# Editing a minibinder against an ArsR family transcriptional regulator

The target is an ArsR family transcriptional regulator from Bacillaceae.

Target sequence, possibly a single domain: MNHPDLTSQTAMYKMLSDEKRLHILRFLKVGGLCVCDLEVLLEMSQPAVSQHLRKLKQTGLITSHRHDQWQIYTLNEGYGHYDQLLSILDNLPSAKEQVDEITASGIRSRCSIEITEIRFLEKRK

Starting minibinder: SPELLMARVRYTSALGKPEYYDFYVLRDKDGNFYILKIIGEDGEEYDFEESDIEEVKNQLRRLL

A model of the two together, with the target as the first chain:
């Protein structure tokens, strides 16, 4: 083998080696979630969660789709090492109660984003 | 001519705590907005999901 499998395996394990990303995957194994859900579950800011989601998506471990106004993230069933990923996640404590509680809570409606100031900077060429 | 601007954005999370981010934005001569970088209160660069990026652009269109 020309070791492309080792490269992709290494990328997967690099993602898994971060405790927050491992929690994200554990939560997403239960069901699709948006950033707002994950903010509460992880007790992290939206941009910090989004940064982890971007890395996971770029590696192919997760995917997303729009549902109404929300971007919903899920495990990527088409990921080349998906069965291996599930095997790893199956050995972790279940997050089902945590995820079901958040999903039922209506928490997504409490997030908001608002411009408070606009400043024009230096002129360009 | 293209314009460079900073939009200060308050994000209120589901936990109710407001956080502030500076969006550095280019407005091209056709009026399209491009997010160049987003800087948090800690001085670090952050990403927002696409739906939030689009909401900020929509607010810019309404304000400008």
């Amino acid at each position: 083998m020309n070791h492309p499998d080792l490269t992709s395996q290494t990328a997967m394990y690099k993602m898994l080696s971060d405790e927050k990303r491992l929690h994200i995957l554990r939560f997403l194994k239960v069901g699709g979630l948006c950033v707002c859900d994950l903010e509460v579950l992880l007790e992290m800011s939206q941009p910090a969660v989004s940064q982890h989601l971007r890395k996971l998506k770029q590696t192919g471990l997760i995917t997303s789709h729009r549902h109404d106004q929300w971007q919903i993230y899920t495990l990527n069933e088409g990921y080349g090492h998906y069965d291996q990923l599930l095997s790893i996640l199956d050995n972790l404590p279940s997050a089902k109660e945590q995820v079901d509680e958040i999903t039922a809570s209506g928490i997504r409606s409490r997030c908001s984003i608002e411009i408070t100031e606009i400043r024009f900077l230096e002129k360009r060429k | 001519s293209p314009e460079l601007l900073m939009a200060r954005v308050r994000y209120t999370s589901a936990l109710g705590k407001p956080e502030y981010y500076d969006f550095y934005v280019l407005r091209d001569k056709d009026g399209n907005f491009y997010i160049l970088k987003i800087i948090g209160e800690d001085g670090e660069e952050y990403d927002f999901e696409e739906s939030d990026i689009e909401e900020v652009k929509n607010q810019l269109r309404r304000l400008l």

All structures and binding effects described here are computed predictions, not experimental measurements.

## The first strand and the loop after it

The A7V substitution is predicted to be about neutral for affinity. Binder position 7 sits in the first strand, where both alanine and the bulkier valine rest against target I115. The added methyl groups find no new partner, and the starting design remains the running best.

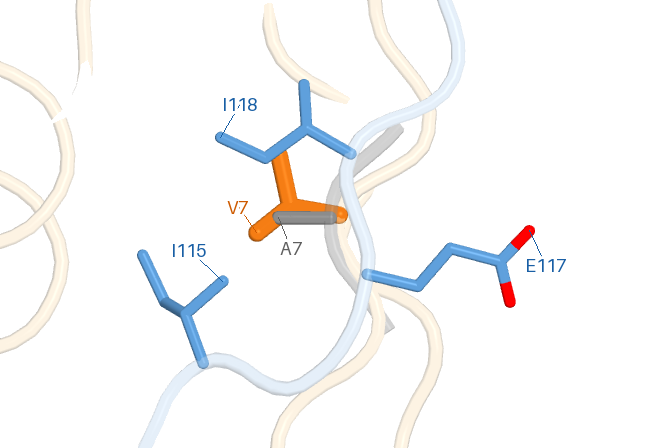
A7V beside target I115, E117 and I118, with the old side chain gray, the new one orange and target residues blue. In every panel, a dashed line is a polar contact in that particular model; a bond that most other predictions lack is treated as absent in the text.

For Y11R with A14P, the model expects binding to rise. In the binder's first strand, arginine replaces tyrosine's hydrogen bond to target E39 with a salt bridge. In the following loop, alanine touches only target I107, whereas proline also reaches C36, V40 and C111, and binder L15 gains contact with target E43. Charge pairing and a stiffer, better-seated loop may both contribute. This variant becomes the running best.

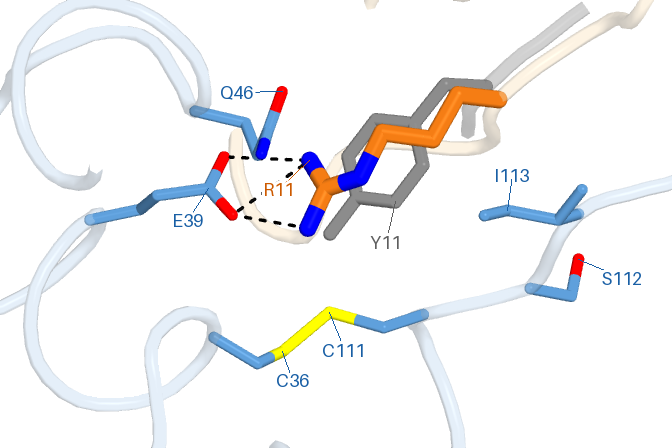
Y11R among target E39, Q46 and I113.

Our model suggests that L4I with P14I hinders recognition of the target. Binder position 4, in the first strand, keeps its contacts with target L121 and adds a backbone hydrogen bond to E122. Isoleucine at 14 keeps target I107 but trades C36, V40 and C111 for R110. The loop seems the likelier source of the loss, though the edits are not separated. Neither is kept.

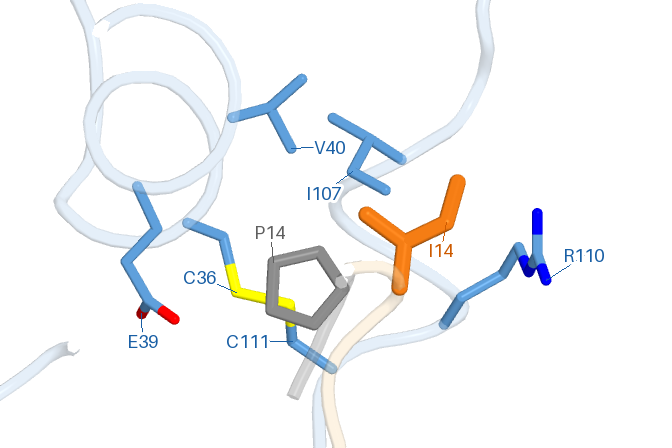
P14I near target C36, V40, I107, R110 and C111.

From what the model says, L4F with P14M likely diminishes binding. Binder F4 retains the backbone hydrogen bond to target L121 but no longer nestles against it. Methionine at 14 touches target V40, I107 and R110 without reaching C36 or C111, and binder L15 slips off target V40. Either site could account for the loss, and both edits are dropped.

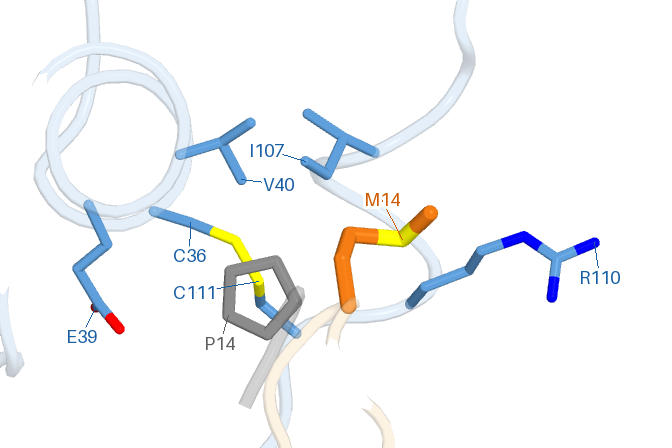
P14M near target V40, I107 and R110.

The R11K and Y21N substitutions together reduce predicted affinity. Lysine still touches target Q46 but makes no salt bridge to E39 here. In the binder's second strand, the small, polar asparagine loses the contact that the tyrosine ring makes with target P47. Aromatic rings often sit well against proline, so both losses may matter. The running best is unchanged.

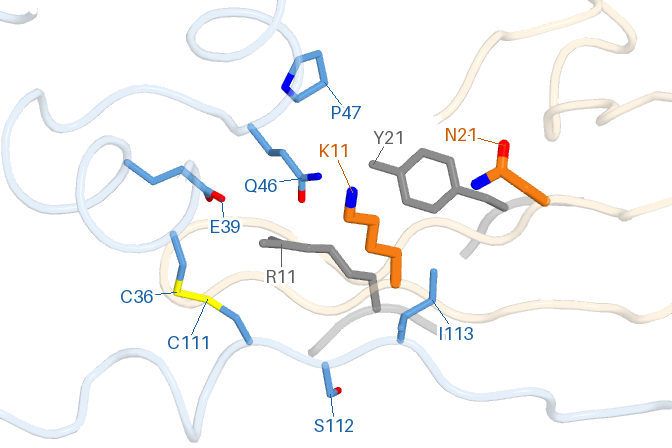
R11K and Y21N with target E39, Q46 and P47.

For A7I with P14L, the model expects binding to fall. Isoleucine at 7 simply keeps the contact with target I115. Leucine at 14 meets target I107 and R110 but gives up C36, V40 and C111, while binder L15 loses target E43. Neither edit is kept. Each replacement of P14 so far accompanies a decline, suggesting that its ring shapes the loop, although each comes with a second edit.

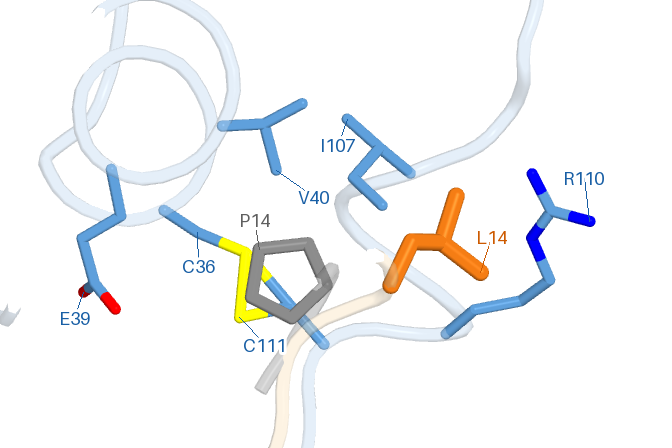
P14L near target C36, V40, I107 and R110.

## The loops facing the target's helices

Our model suggests that E49D enhances recognition of the target. In the loop before the binder's helix, glutamate touches target V35 and Y73 and hydrogen bonds to S50. Aspartate keeps V35, makes a backbone hydrogen bond to S50 and hydrogen bonds to Y73. Binder F48, E50 and S51 also gain contact with target P47, Q71 and W70, respectively. The charge is the same, so the shorter side chain probably lets this segment settle closer. E49D joins the running best.

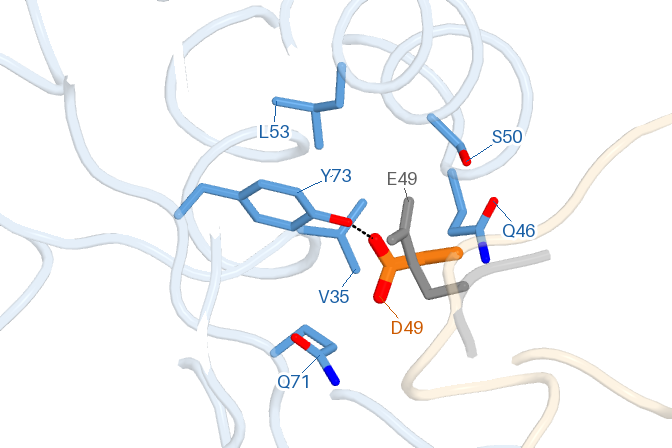
E49D among target V35, S50, Q71 and Y73.

From what the model says, L15A with G16N likely enhances binding. In the binder loop after the first strand, alanine keeps leucine's contacts with target E39 and V40 but loses E43. Asparagine grazes target M44 and S45, where glycine has no lasting contact, and binder P14 loses target C111. These contacts do not readily explain the gain. Both edits are carried forward.

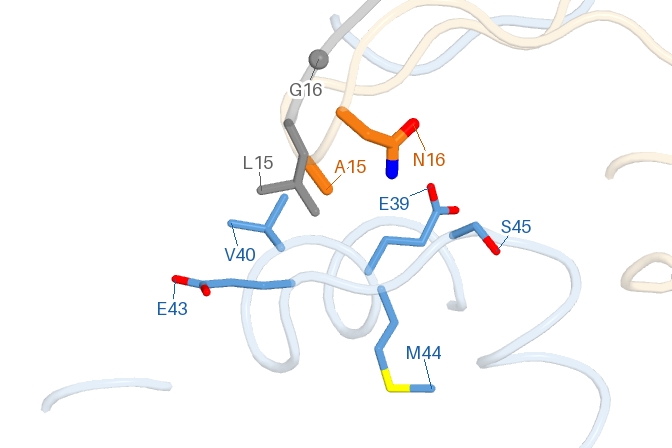
L15A and G16N beside target E39, V40, E43, M44 and S45.

## The binder's helix and its neighbours

The R11Y and D52E substitutions together sharply reduce predicted affinity. Tyrosine exchanges the salt bridge to target E39 for a hydrogen bond. In the binder's helix, glutamate at 52 keeps aspartate's contacts with target Q46 and I113 but brings its negative charge close to E39. That acid thus loses a positive partner and gains a repelling neighbour, a plausible reason for the drop. Neither edit is kept.

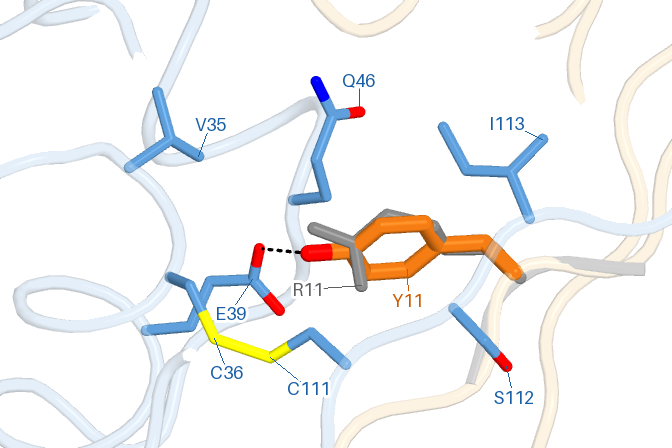
R11Y among target E39, Q46 and I113.

For D47A with S51T, the model expects binding to hold. Binder D47, in a loop, lies against target R54, whereas alanine only brushes R54, Q46, P47 and S50. In the helix, threonine does what serine does, touching target W70 and hydrogen bonding to the backbone of Q71. The acid at 47 appears dispensable in this pairing, but the running best stays as it is.

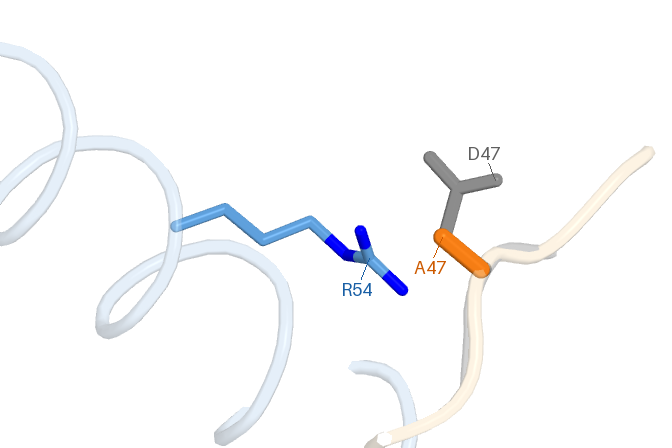
D47A beside target R54.

Our model suggests that E55F with Q59W hinders recognition of the target. On the binder's helix, phenylalanine keeps contact with target I113 and adds Q69. Tryptophan lies against target E114 and I115 but forfeits glutamine's hydrogen bonds to the backbone of I113 and I115. Binder V9 and V56 also lose target I115, and binder F48 loses target I113, so the large rings may disturb the surrounding fit. Both edits are discarded.

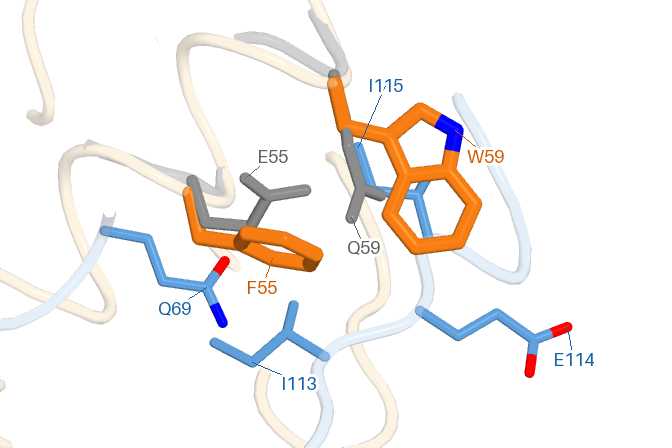
Q59W and E55F with target Q69, I113, E114 and I115.

## The edges of the interface

From what the model says, N16R with E19Q likely has little effect on binding. Arginine in the binder's loop makes firmer contact with target S45, while glutamine in the second strand loses glutamate's faint touch on the same residue. Such marginal contacts seem to count for little, and the running best is retained.

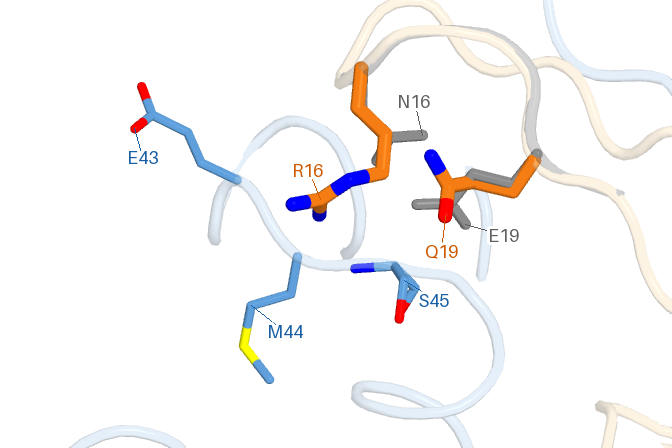
N16R and E19Q near target E43, M44 and S45.

The Y20F substitution is about neutral for modelled affinity. Tyrosine in the binder's second strand only skims target T116, and phenylalanine, lacking the hydroxyl, has no persistent target contact. Binder D49 also sits less closely against target Y73. The hydroxyl appears to add little, and the edit is not adopted.

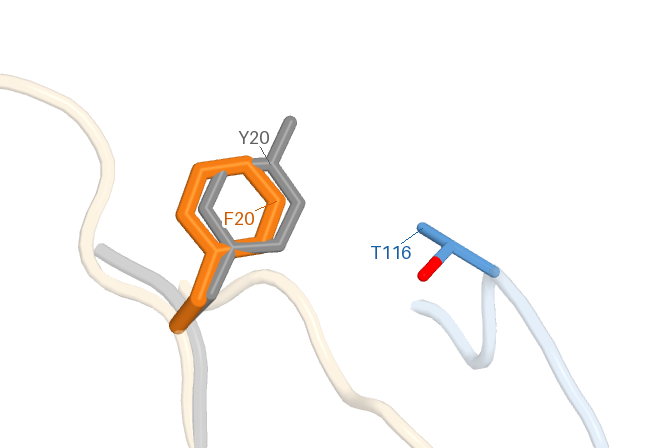
Y20F beside target T116.

## The first strand and its partners

For L5M, the model expects binding to hold. Binder L5 rests against target F120, and the longer, flexible methionine also reaches I118, while binder D49 again loosens against target Y73. Either hydrophobic side chain seems to suit this nonpolar patch. The running best keeps leucine.

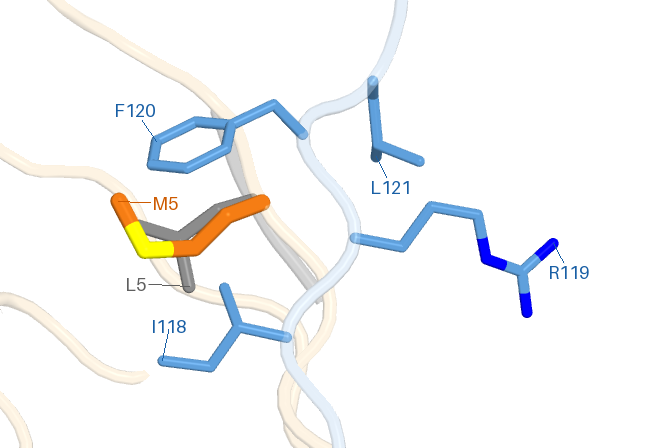
L5M beside target I118 and F120.

Our model suggests that R11Y alone greatly hinders recognition of the target. Tyrosine still touches target Q46 and I113 but offers E39 a neutral hydrogen bond in place of a salt bridge. Binder P14, E50 and S51 also lose their close fit with target V40, Q71 and W70, respectively. This variant isolates position 11 and shows that a large predicted loss does not require D52E. Arginine stays.

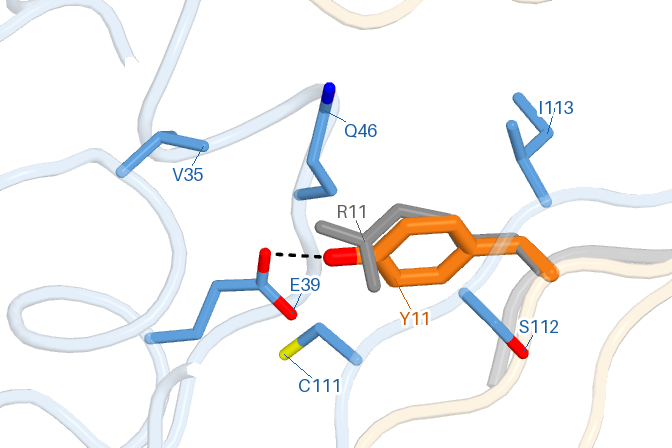
R11Y with target V35, E39, Q46 and I113.

From what the model says, R11E with D52T likely diminishes binding severely. Glutamate at 11 hydrogen bonds to the backbone of target Q46 but sets a negative charge beside E39. Threonine at 52 preserves the hydrogen bond to target Q46 and the contact with I113, while binder V9, D47 and F48 lose contacts elsewhere. Repulsion in place of the salt bridge is the likeliest cause, though D52T may contribute. Neither edit is kept.

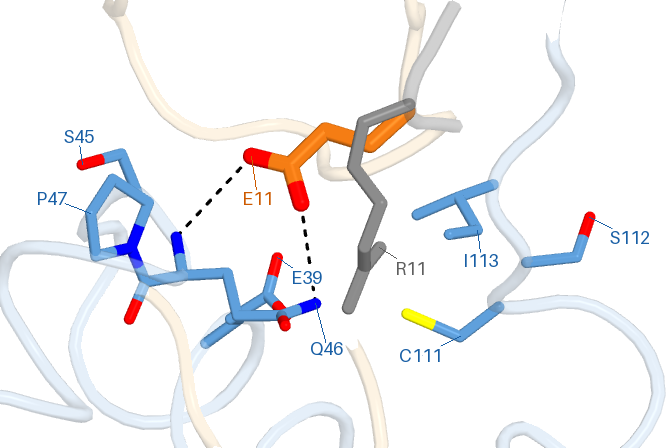
R11E near target E39, Q46 and I113.

The R11K substitution greatly reduces predicted affinity. This time lysine does form the salt bridge to target E39, but it misses arginine's contacts with Q46 and I113. Binder D49 loses a backbone hydrogen bond to target Q46, and binder E50 and S51 loosen against target Q71 and W70. Charge alone therefore seems insufficient, perhaps because arginine's longer reach and broad, flat guanidinium group also fill the site. The running best keeps R11.

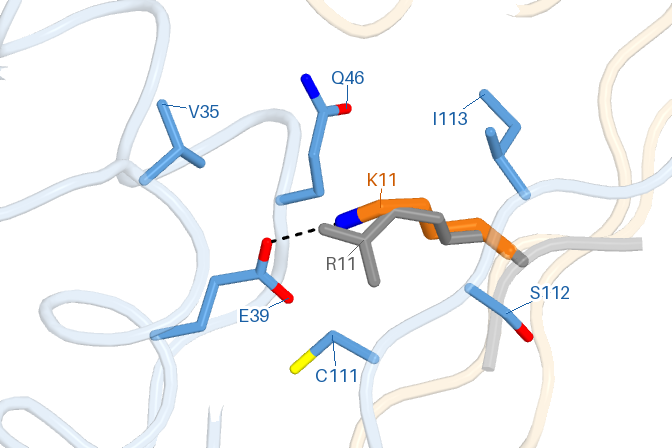
R11K among target E39, Q46 and I113.

For R10N with E55Y, the model expects binding to fall steeply. Asparagine at binder position 10 keeps the backbone pairing with target E114 but loses arginine's salt bridge to it and the contact with T116. Tyrosine at 55 touches target I113, as glutamate does. The lost salt bridge is a plausible cause, but both variants with a ring at 55 fare worse, so E55Y may share the blame. Neither edit is carried forward.

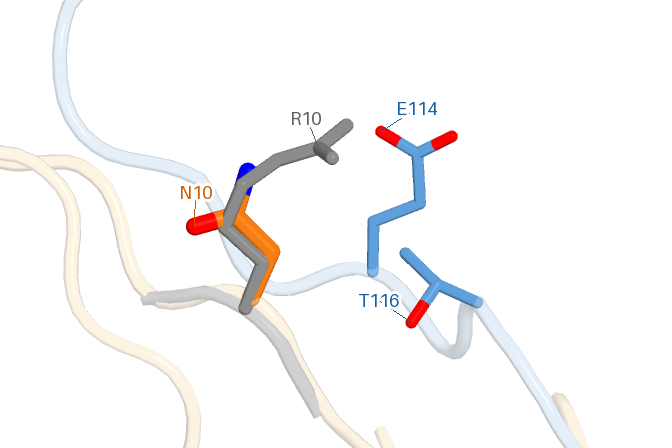
R10N beside target E114 and T116.

## The whole interface

The overall best design carries Y11R, A14P, L15A, G16N and E49D. It is predicted to bind far better than the starting design, and its interface is modelled with confidence.

Final minibinder: SPELLMARVRRTSPANKPEYYDFYVLRDKDGNFYILKIIGEDGEEYDFDESDIEEVKNQLRRLL

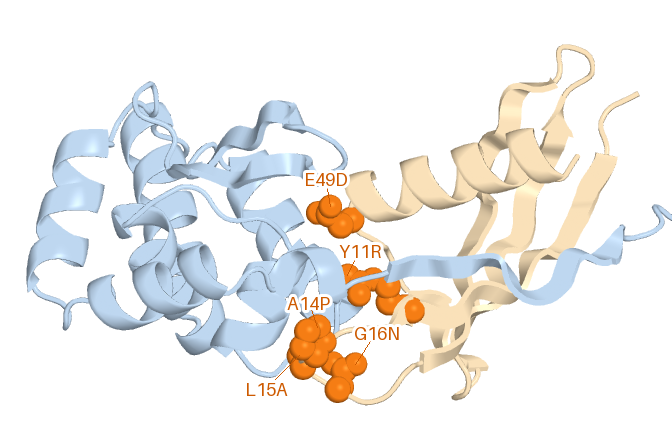
The final complex, with the target pale blue, the binder pale orange and side chains that differ from the start as orange spheres.

The predictions favor a binder whose first strand pairs, backbone to backbone, with the target segment from S112 to L121. Hydrophobic binder residues L5, A7, V9, F48, V56, L60, L63 and L64 cover target I113, I115, I118 and F120. Valine at 7 and methionine at 5 are tolerated without predicted gain.

The clearest preferences, each isolated by a single edit, are arginine at binder position 11 and aspartate at 49. R11 pairs with target E39 while touching Q46 and I113, and D49 fits against target V35, S50 and Y73. Paired edits give less direct support for a compact P14 and A15 loop with N16, for R10 opposite target E114, for an aromatic residue at 21 against target P47, and for glutamine at 59 to bond with the target's backbone.

The predictions disfavor tyrosine or even lysine at binder position 11. With less certainty about the individual edits, they also argue against bringing an acid close to target E39, replacing P14 with a larger aliphatic side chain, and placing bulky rings at binder positions 55 and 59.